# Exploring a minibinder against an Arthrobacter helicase-associated domain-containing protein

The target is a helicase-associated domain-containing protein from Arthrobacter.

Target sequence: MTAEKPAGRSDDPWPPAASEDEWLLFYLRGLTFAQIARWCRVNAETVRYRILQRVALDPSIAGRRLMLHDRPRFQPSRVGRDRAWDKRYAAVFRFVADQGRHPKQLGGPAERGMQRWLYVQRLKLEAGELDERRLELLDALGEWRG

Starting binder sequence: QTLEELEEEAEEAGDELLELARDLRVFARHMRRKPPSPEEKEDFREKLEEYLRAYREYRRAAERAERAQ

Here is the predicted structure of the unmutated complex.
């Protein structure tokens, strides 16, 4: 006969043991699977399997790891992020120069992507999160704010 | 293809990914403060798909650079 629930039978409310959520928290902080396994005293292949399973279900974990990572494999830089931003801006600038108008929601996929990107820039402007250089470049597109 | 070139490719892909992650964060924060329109919900979904594609490209580039070391 099956016995009782699998919970600890005489447990007081002890501090919880490391859980898969804690493994994920350490992963987001930049620890490797081996480091997590050693810290949490669990098998490294088990840690790897469970974290990769979570990443497959929620790929945004990889991006959050880059943003929260204490020990990044490749260090993001302001120069590199400006280069990435400038590529998007250049595509929008070319569109405006070619079409004489701003990209619209009703266009094809590339045009919609540019419209979405501009919308995010407006949100950043509203939040006071655009630096002066980016604001000058956006202003060069003509009336983009509204 | 040199190790330096592979590392530079991975850095560029990572920078792209990080910029998209920041865009998603700003967008999500806005939607928490204001109920999103159906149009905004669709825009957010498409932005998330852009991010997921960039994540796969970053992972691929990073693995190539790791193997070259």
């Amino acid at each position: 006969m099956t016995a009782e629930k699998p919970a600890g039978r005489s447990d007081d409310p002890w501090p919880p043991a490391a859980s898969e959520d804690e493994w994920l928290l350490f992963y987001l902080r930049g620890l490797t699977f081996a480091q997590i396994a050693r810290w949490c005293r669990v098998n490294a292949e088990t840690v790897r399997y469970r974290i990769l399973q979570r990443v497959a279900l929620d790929p945004s974990i990889a991006g959050r790891r880059l943003m929260l990572h204490d020990r990044p494999r490749f260090q993001p830089s302001r120069v590199g992020r400006d280069r990435a931003w400038d590529k998007r801006y250049a595509a929008v600038f070319r569109f405006v120069a070619d079409q004489g108008r701003h990209p619209k929601q009703l266009g094809g996929p590339a045009e919609r992507g540019m419209q979405r990107w501009l919308y995010v820039q407006r949100l950043k402007l509203e939040a006071g999160e655009l630096d002066e250089r980016r604001l000058e470049l956006l202003d060069a597109l003509g009336e983009w704010r509204g | 293809q040199t190790l330096e070139e592979l590392e530079e490719e991975a850095e560029e892909a990572g920078d792209e990914l990080l910029e998209l992650a920041r865009d998603l964060r700003v967008f999500a924060r806005h939607m928490r403060r204001k109920p999103p329109s159906p149009e905004e919900k669709e825009d957010f979904r498409e932005k998330l798909e852009e991010y997921l594609r960039a994540y796969r490209e970053y992972r691929r580039a990073a693995e190539r650079a790791e193997r070259a070391q």

Every structure and effect described here is a structural model's prediction, plausible but untested by experiment.

## Glutamate 66 to lysine

Glu66, in the binder's second helix, has no steady contact with the target. This candidate is predicted to bind more weakly than the reference, the best design so far, which here is the starting one. The model cannot place it confidently. Lost contacts do not explain this, though a positive charge near target Arg73 may be unwelcome.

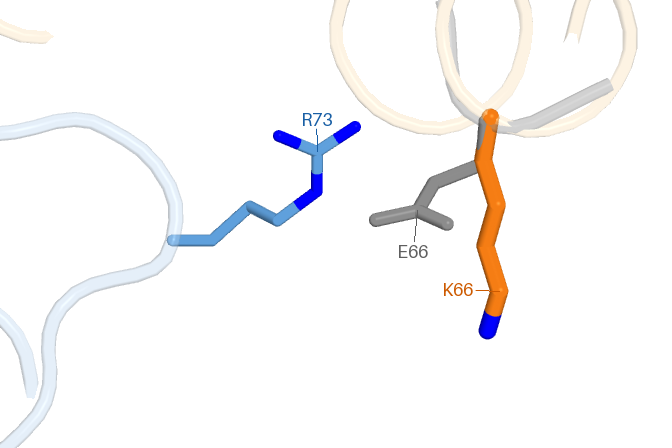
Glutamate 66 to lysine near target Arg73, with the old side chain gray, the new one orange and target residues blue. The close-ups each come from a single predicted structure, whose polar contacts are dashed; only those that persist from model to model count as bonds in the text.

## Glutamate 40 to aspartate

Binder Glu40, in the second helix, lies against target Tyr119 and hydrogen-bonds to it. Where this swap is made, predicted affinity slips. No reliable binding arrangement emerges. Aspartate keeps the charge but is one carbon shorter, so it may fail to reach the tyrosine.

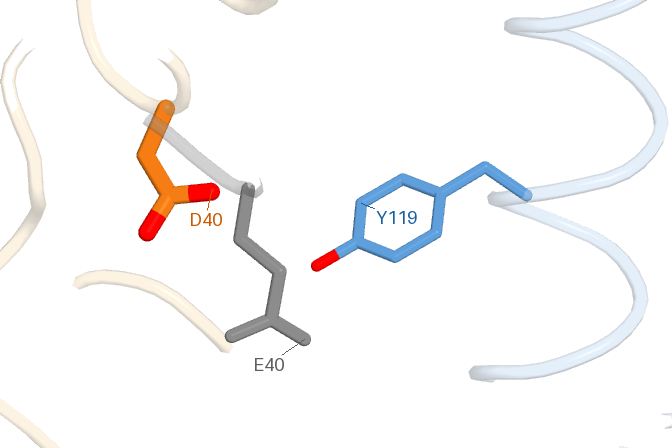
Glutamate 40 to aspartate beside target Tyr119.

## Glutamate 16 to glutamine

In the first helix, binder Glu16 only grazes target Ala84, Lys87 and Arg88. When binding is modelled, the result is a large loss relative to the reference. The candidate's position is uncertain. Glutamine is similar in size but neutral, suggesting that attraction to this basic patch matters even without close contact.

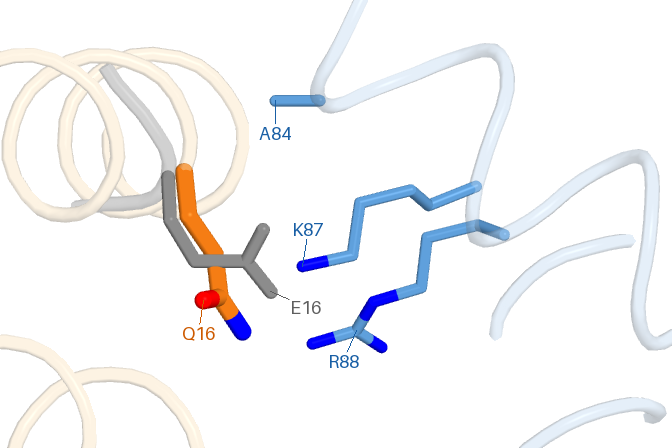
Glutamate 16 to glutamine near target Ala84, Lys87 and Arg88.

## Aspartate 43 to phenylalanine

Binder Asp43, in the second helix, hydrogen-bonds to target Gln105 and rests on Arg116. Versus the reference, the phenylalanine variant is predicted to be the stronger binder. The ring settles against target Gln115, Arg116 and Tyr119, and the binder shifts, bringing its Tyr58 onto target Pro72. Burying a broad, nonpolar ring likely outweighs the lost hydrogen bond. This candidate becomes the reference.

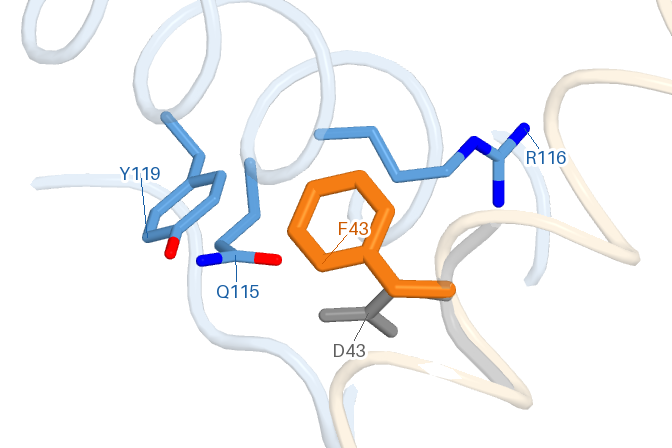
Aspartate 43 to phenylalanine with target Gln115, Arg116 and Tyr119.

## Aspartate 15 to proline, arginine 22 to phenylalanine, phenylalanine 27 to valine, phenylalanine 43 to tyrosine

Binder Asp15 touches target Gly80, and binder Arg22 meets the like-charged target Arg81. The binder's two phenylalanines share target Tyr119, among other neighbors. This candidate is expected to bind far more weakly than the reference. It finds no dependable fit. Proline may disrupt the first helix, but the four swaps cannot be separated.

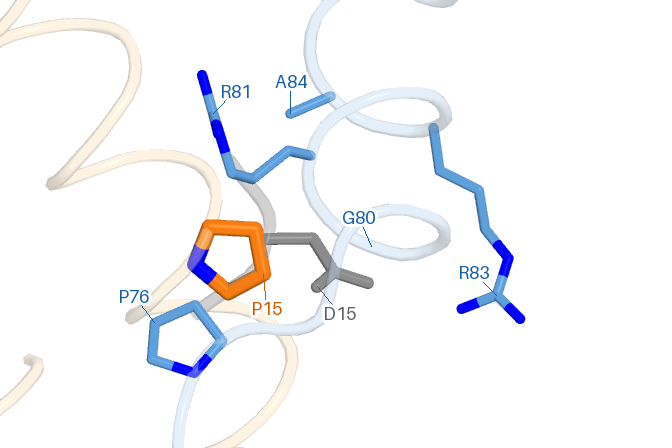
Aspartate 15 to proline among target Pro76, Gly80, Arg81, Arg83 and Ala84.

## Glutamate 16 to aspartate, tyrosine 55 to lysine, tyrosine 58 to leucine

Binder Glu16 now forms a salt bridge with target Arg88. On the second helix, Tyr55 brushes target Leu68 and Asp70, and Tyr58 rests on target Pro72. With these swaps, computed affinity falls. The binder moves, Asp16 pairs with target Lys87, Leu58 meets target Phe74, and Lys55 has no lasting partner. Removing two aromatic rings beside this target loop may be the cost.

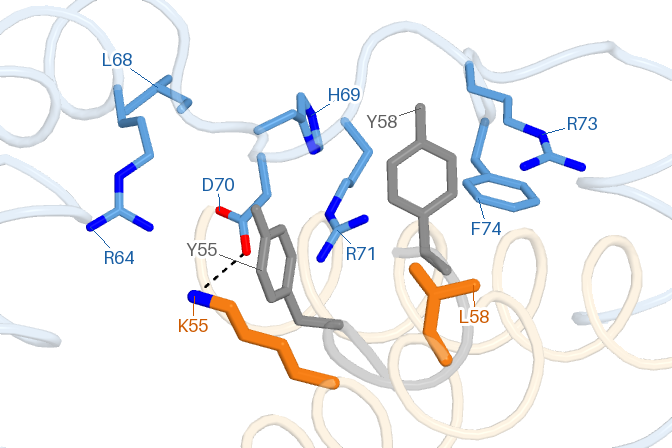
Tyrosine 55 to lysine and tyrosine 58 to leucine near target Leu68, Asp70 and Phe74.

## Phenylalanine 27 to isoleucine

Binder Phe27, in the first helix, lies against target Tyr119 and Leu123. Modelled binding shows a loss relative to the reference. Ile27 touches target Val120 instead, and the shifted binder loses contacts with target Phe74, Arg81 and Gln115. With these neighbors, the smaller, branched side chain seems to require a costly repositioning.

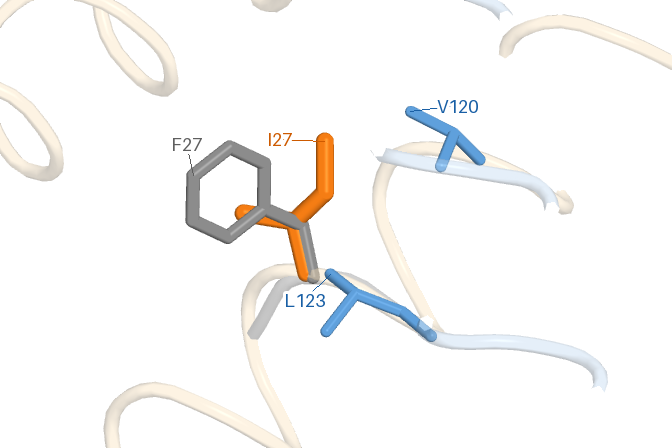
Phenylalanine 27 to isoleucine beside target Val120 and Leu123.

## Leucine 18 to tyrosine, glutamate 39 to histidine, glutamate 50 to threonine, tyrosine 58 to aspartate

Binder Leu18, Glu39 and Tyr58 touch target Pro76, Gln105 and Pro72, respectively, while binder Glu50 pairs with target Arg88 and Arg116. Versus the reference, this candidate is modelled as a much weaker binder. The model cannot settle on a complex. Losing Glu50's salt bridges and altering two nonpolar contacts could each contribute.

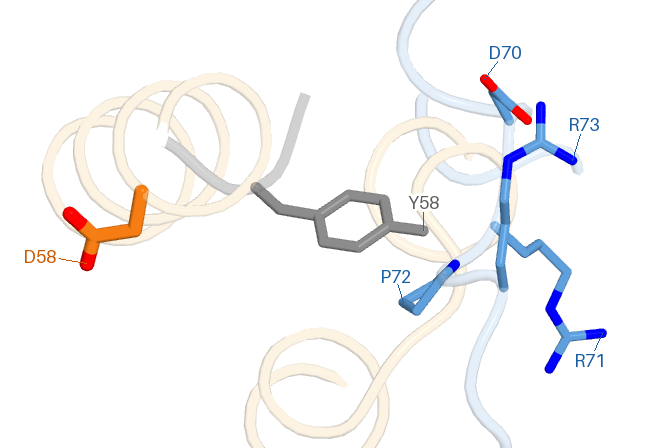
Tyrosine 58 to aspartate beside target residues Asp70 through Arg73.

## Glutamate 19 to serine, leucine 24 to isoleucine, arginine 29 to tyrosine

Along the first helix, Glu19 forms a salt bridge with target Lys124 and Arg29 with target Glu129, while Leu24 has no steady partner. This candidate is expected to bind far more weakly than the reference. Its placement is unreliable, plausibly because two complementary charges vanish together.

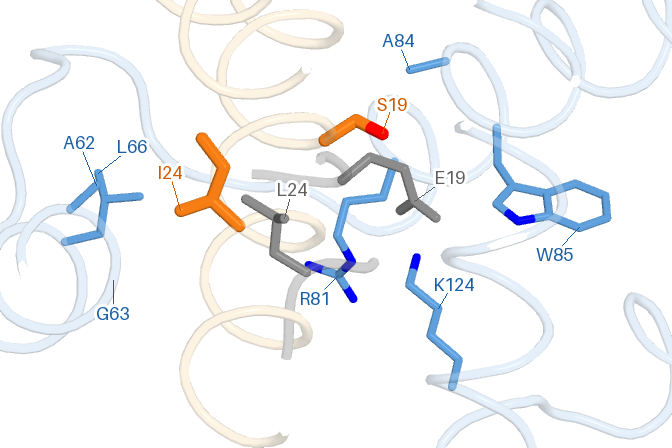
Glutamate 19 to serine and leucine 24 to isoleucine, with target residues including Leu66, Ala84 and Lys124.

## Glutamate 19 to aspartate

This swap shortens the binder side chain that pairs with target Lys124. Predicted affinity is preserved. Asp19 rests on target Ala84 as the binder shifts, losing its Glu16 salt bridge to target Arg88 and its contacts with target Phe74 and Arg81. The Lys124 pairing at this position thus seems dispensable. The reference stays unchanged.

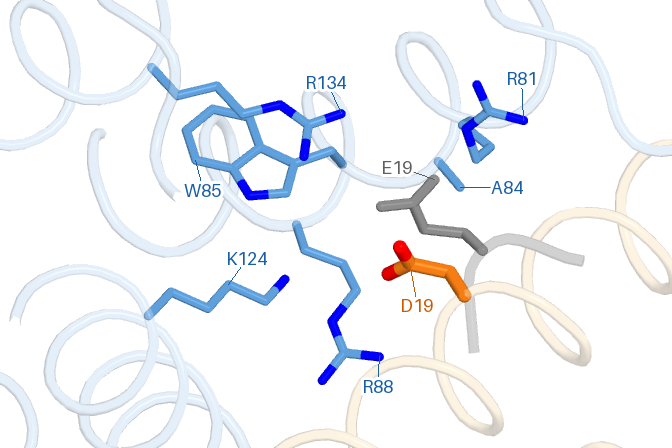
Glutamate 19 to aspartate near target Ala84, Arg88 and Lys124.

## Glutamates 16, 19 and 46 to aspartate

Binder Glu16 pairs with target Arg88, Glu19 with target Lys124, and the second helix's Glu46 with target Arg112 and Arg116. The computed result for binding is a gain over the reference.

Asp16 forms a salt bridge with target Lys87 and a backbone hydrogen bond with Arg88. Asp19 takes over the Arg88 salt bridge, and Asp46 keeps the one to Arg116. In the shifted complex, binder Glu50 loses Arg88, but a like-charge encounter between that arginine and binder Lys47 also disappears. Since Asp19 alone makes little difference, the benefit probably comes from the other swaps or the combination. All three are carried forward.

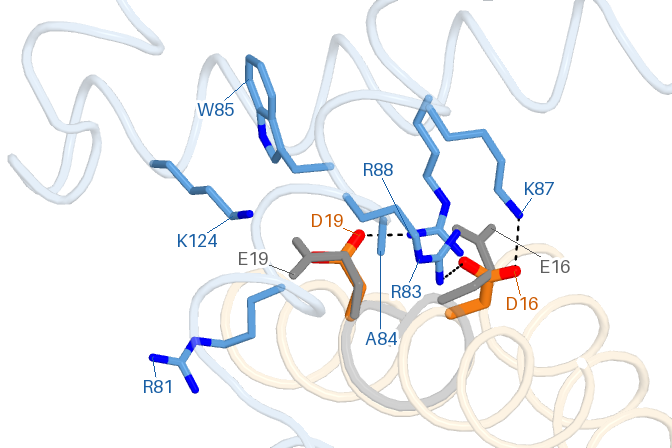
Glutamates 16 and 19 to aspartate near target Ala84, Lys87, Arg88 and Lys124.

## Glutamate 7 to glutamine, glutamate 11 to alanine, leucine 18 to alanine, phenylalanine 43 to arginine

Binder Glu7 has no steady partner, Glu11 skims target Phe74, Leu18 meets target Pro76, and Phe43 lies against target Gln115, Arg116 and Tyr119. Versus the reference, this candidate is predicted to bind much more weakly. No convincing complex forms. Trimming Leu18 and putting a positive charge beside target Arg116 are both plausible causes.

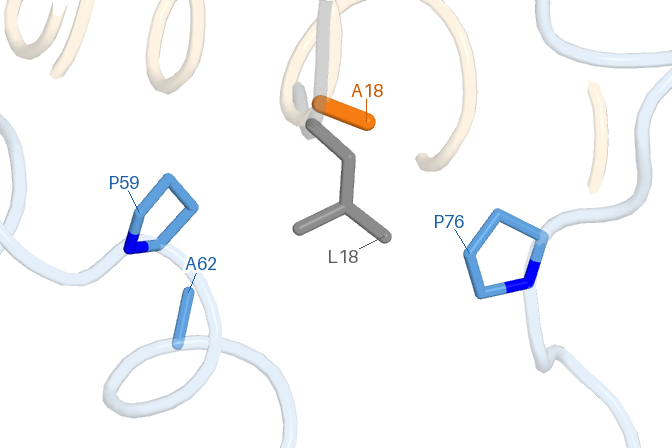
Leucine 18 to alanine near target Pro59, Ala62 and Pro76.

## Glutamate 7 to arginine, alanine 21 to phenylalanine, glutamate 39 to isoleucine, phenylalanine 43 to glycine

Binder Glu7 and Ala21 make no steady target contact, Glu39 grazes target Gln105, and Phe43 covers the patch around target Arg116. This candidate is expected to bind more weakly than the reference. Ile39 meets target Gln105, but Arg7 and Phe21 find no partner, and Gly43 scarcely reaches target Arg116. The missing ring is a likely contributor, though it is not tested alone.

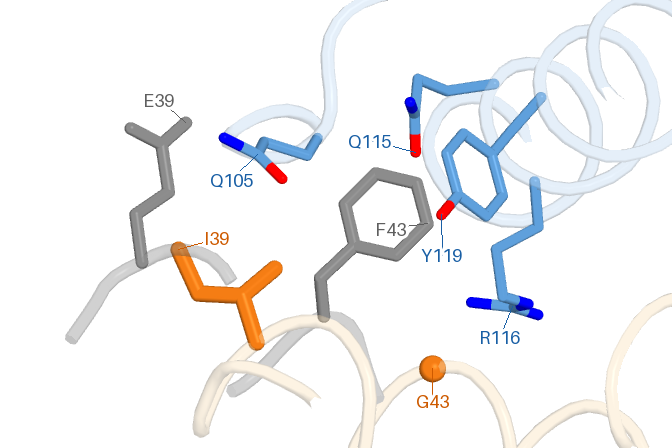
Phenylalanine 43 to glycine and glutamate 39 to isoleucine with target Gln105, Gln115, Arg116 and Tyr119.

## Glutamate 7 to alanine, glutamate 12 to arginine, phenylalanine 44 to tyrosine

Of these binder residues, only Glu12 touches the target, lightly, at Arg83. Where the swaps are made, predicted affinity drops sharply. Arg12 lies against target Arg83 and makes a backbone hydrogen bond with it, while Ala7 and Tyr44 remain unengaged. The contacts do not explain so large a loss, though adding positive charge against a basic surface may contribute.

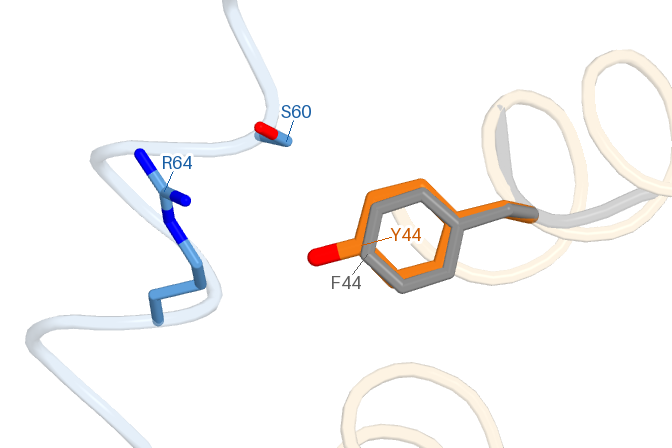
Phenylalanine 44 to tyrosine near target Ser60 and Arg64.

## Leucine 24 to isoleucine, tyrosine 58 to tryptophan, arginine 59 to histidine

Binder Leu24 lacks a steady partner, Tyr58 now rests on target Phe74, and Arg59 forms a salt bridge with target Asp70. Modelled binding registers a loss relative to the reference. Trp58 spans target Pro72 and Phe74, but neither Ile24 nor His59 engages the target. The broader ring may not make up for the missing salt bridge.

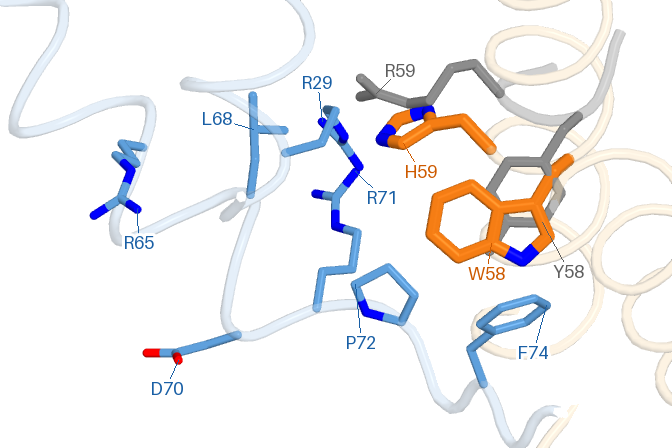
Tyrosine 58 to tryptophan and arginine 59 to histidine near target Asp70, Pro72 and Phe74.

## Tyrosine 58 to histidine

Here the binder's ring against target Phe74 is changed on its own. Versus the reference, the histidine variant is modelled as a far weaker binder. It cannot be positioned with confidence. A smaller, more polar ring likely suits this nonpolar spot poorly.

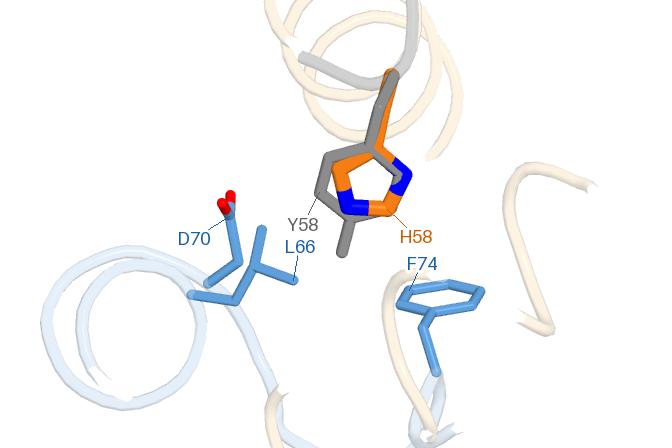
Tyrosine 58 to histidine near target Leu66, Asp70 and Phe74.

## Aspartate 15 to glutamate

Binder Asp15 touches target Gly80 and pairs with Arg83. The glutamate variant is predicted to bind more strongly than the reference. Glu15 keeps both contacts and also reaches target Phe74, although binder Phe27 loses target Leu123. The extra carbon seems to add packing without sacrificing charge. This candidate becomes the reference.

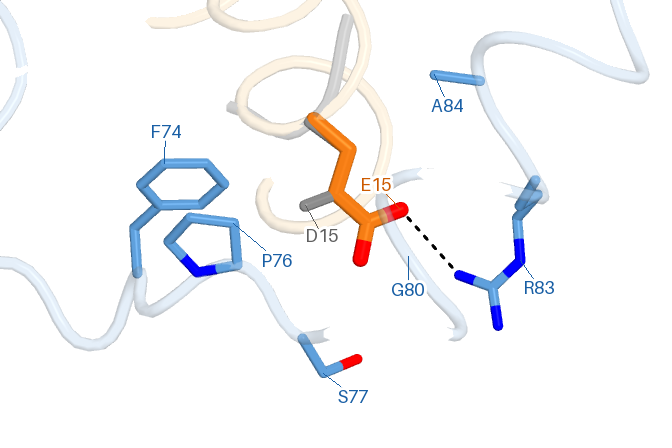
Aspartate 15 to glutamate with target Phe74, Gly80 and Arg83.

## Glutamate 11 to serine, phenylalanine 27 to isoleucine, glutamate 39 to glutamine, lysine 47 to asparagine

Binder Glu11 skims target Phe74, Phe27 rests on target Tyr119, Glu39 has no steady partner, and Lys47 brushes target Arg116 and Trp117. With these swaps, predicted affinity climbs.

Ser11 sits against target Phe74, Ile27 against target Val120 and Asn47 against target Arg116, while Gln39 stays free. As the binder shifts, its Asp23 pairs with target Arg88, its Phe43 reaches target Val120, and its Glu15 trades the target Arg83 salt bridge for a hydrogen bond to Ser77's backbone. Removing a positive charge beside Arg116 may help, but no swap is isolated. Ile27, unfavorable alone earlier, apparently depends on its context. All four are carried forward.

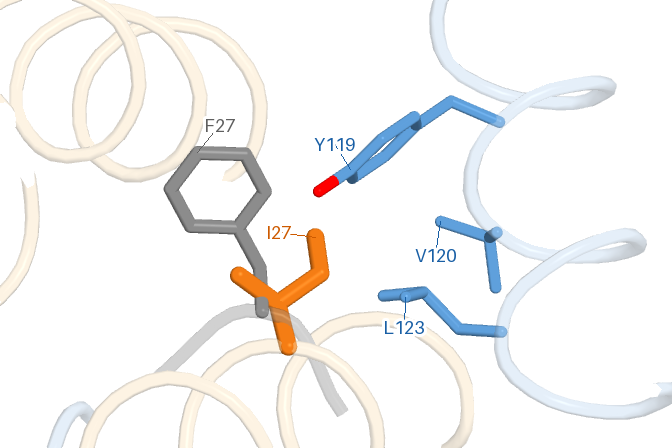
Phenylalanine 27 to isoleucine with target Tyr119, Val120 and Leu123.

## Arginine 22 to tyrosine, arginine 25 to lysine, glutamate 66 to lysine

Binder Arg22 touches target Arg81, Arg25 grazes target Pro59, and Glu66 now pairs with target Arg71 and rests on Arg73. The computed result is parity with the reference. Tyr22 meets target Lys124 and hydrogen-bonds to Glu129, Lys25 brushes target Leu66, and Lys66 loses contact. Gains and losses seem to cancel, and the reference stands.

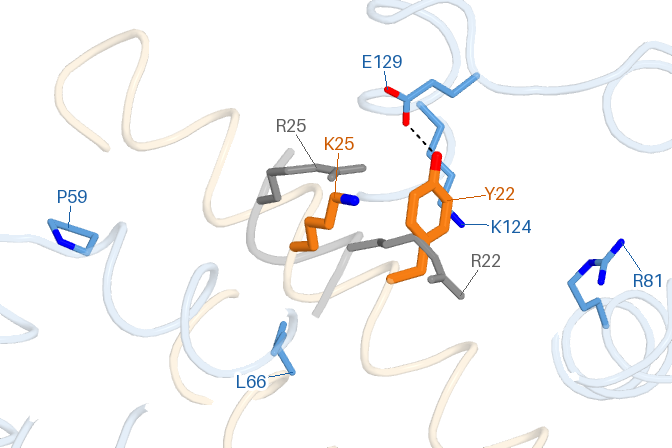
Arginine 22 to tyrosine and arginine 25 to lysine near target Pro59, Leu66, Arg81, Lys124 and Glu129.

## The resulting design

The best design overall carries Ser11, Glu15, Asp16, Asp19, Ile27, Gln39, Phe43, Asp46 and Asn47. It is predicted to bind far better than the starting design, with a confidently modelled interface.

Final binder sequence: QTLEELEEEASEAGEDLLDLARDLRVIARHMRRKPPSPQEKEFFRDNLEEYLRAYREYRRAAERAERAQ

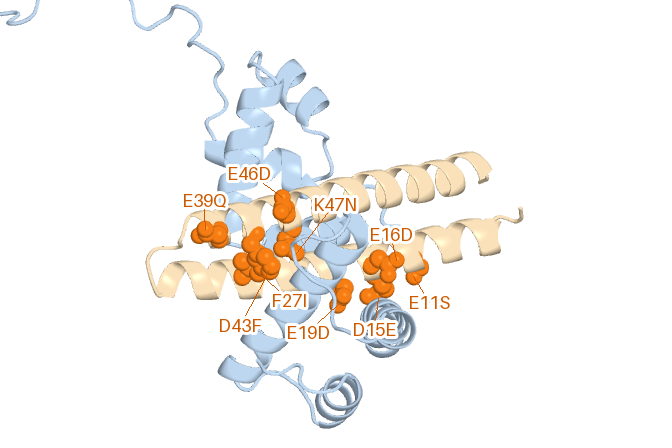
The whole final complex, with the target pale blue, the binder pale orange and side chains that differ from the start as orange spheres.

## What this target wants from a binder

The predictions favor acidic side chains facing the target's basic ones: binder Asp16, Asp19 and Asp23 toward target Lys87, Arg88 and Lys124, and binder Glu50 toward target Arg116. Length matters, with glutamate preferred at binder positions 15 and 40, and aspartate favored as a set at 16, 19 and 46.

They also favor nonpolar packing at two sites. Binder Phe43 covers target Arg116, Tyr119 and Val120, with binder Val26 and Ile27 also on Val120. Binder Leu18 and Tyr58 both lie against target Leu66 and Phe74. The single swaps give the clearest support to phenylalanine at 43 and to tyrosine over histidine at 58.

The predictions argue against neutralizing position 16 or shortening Glu40. More tentatively, since these swaps come in groups, they discourage proline in the first helix, stripping away the side chains at 18 and 43, giving up Arg29 or Arg59, and adding positive charge near the target's arginines.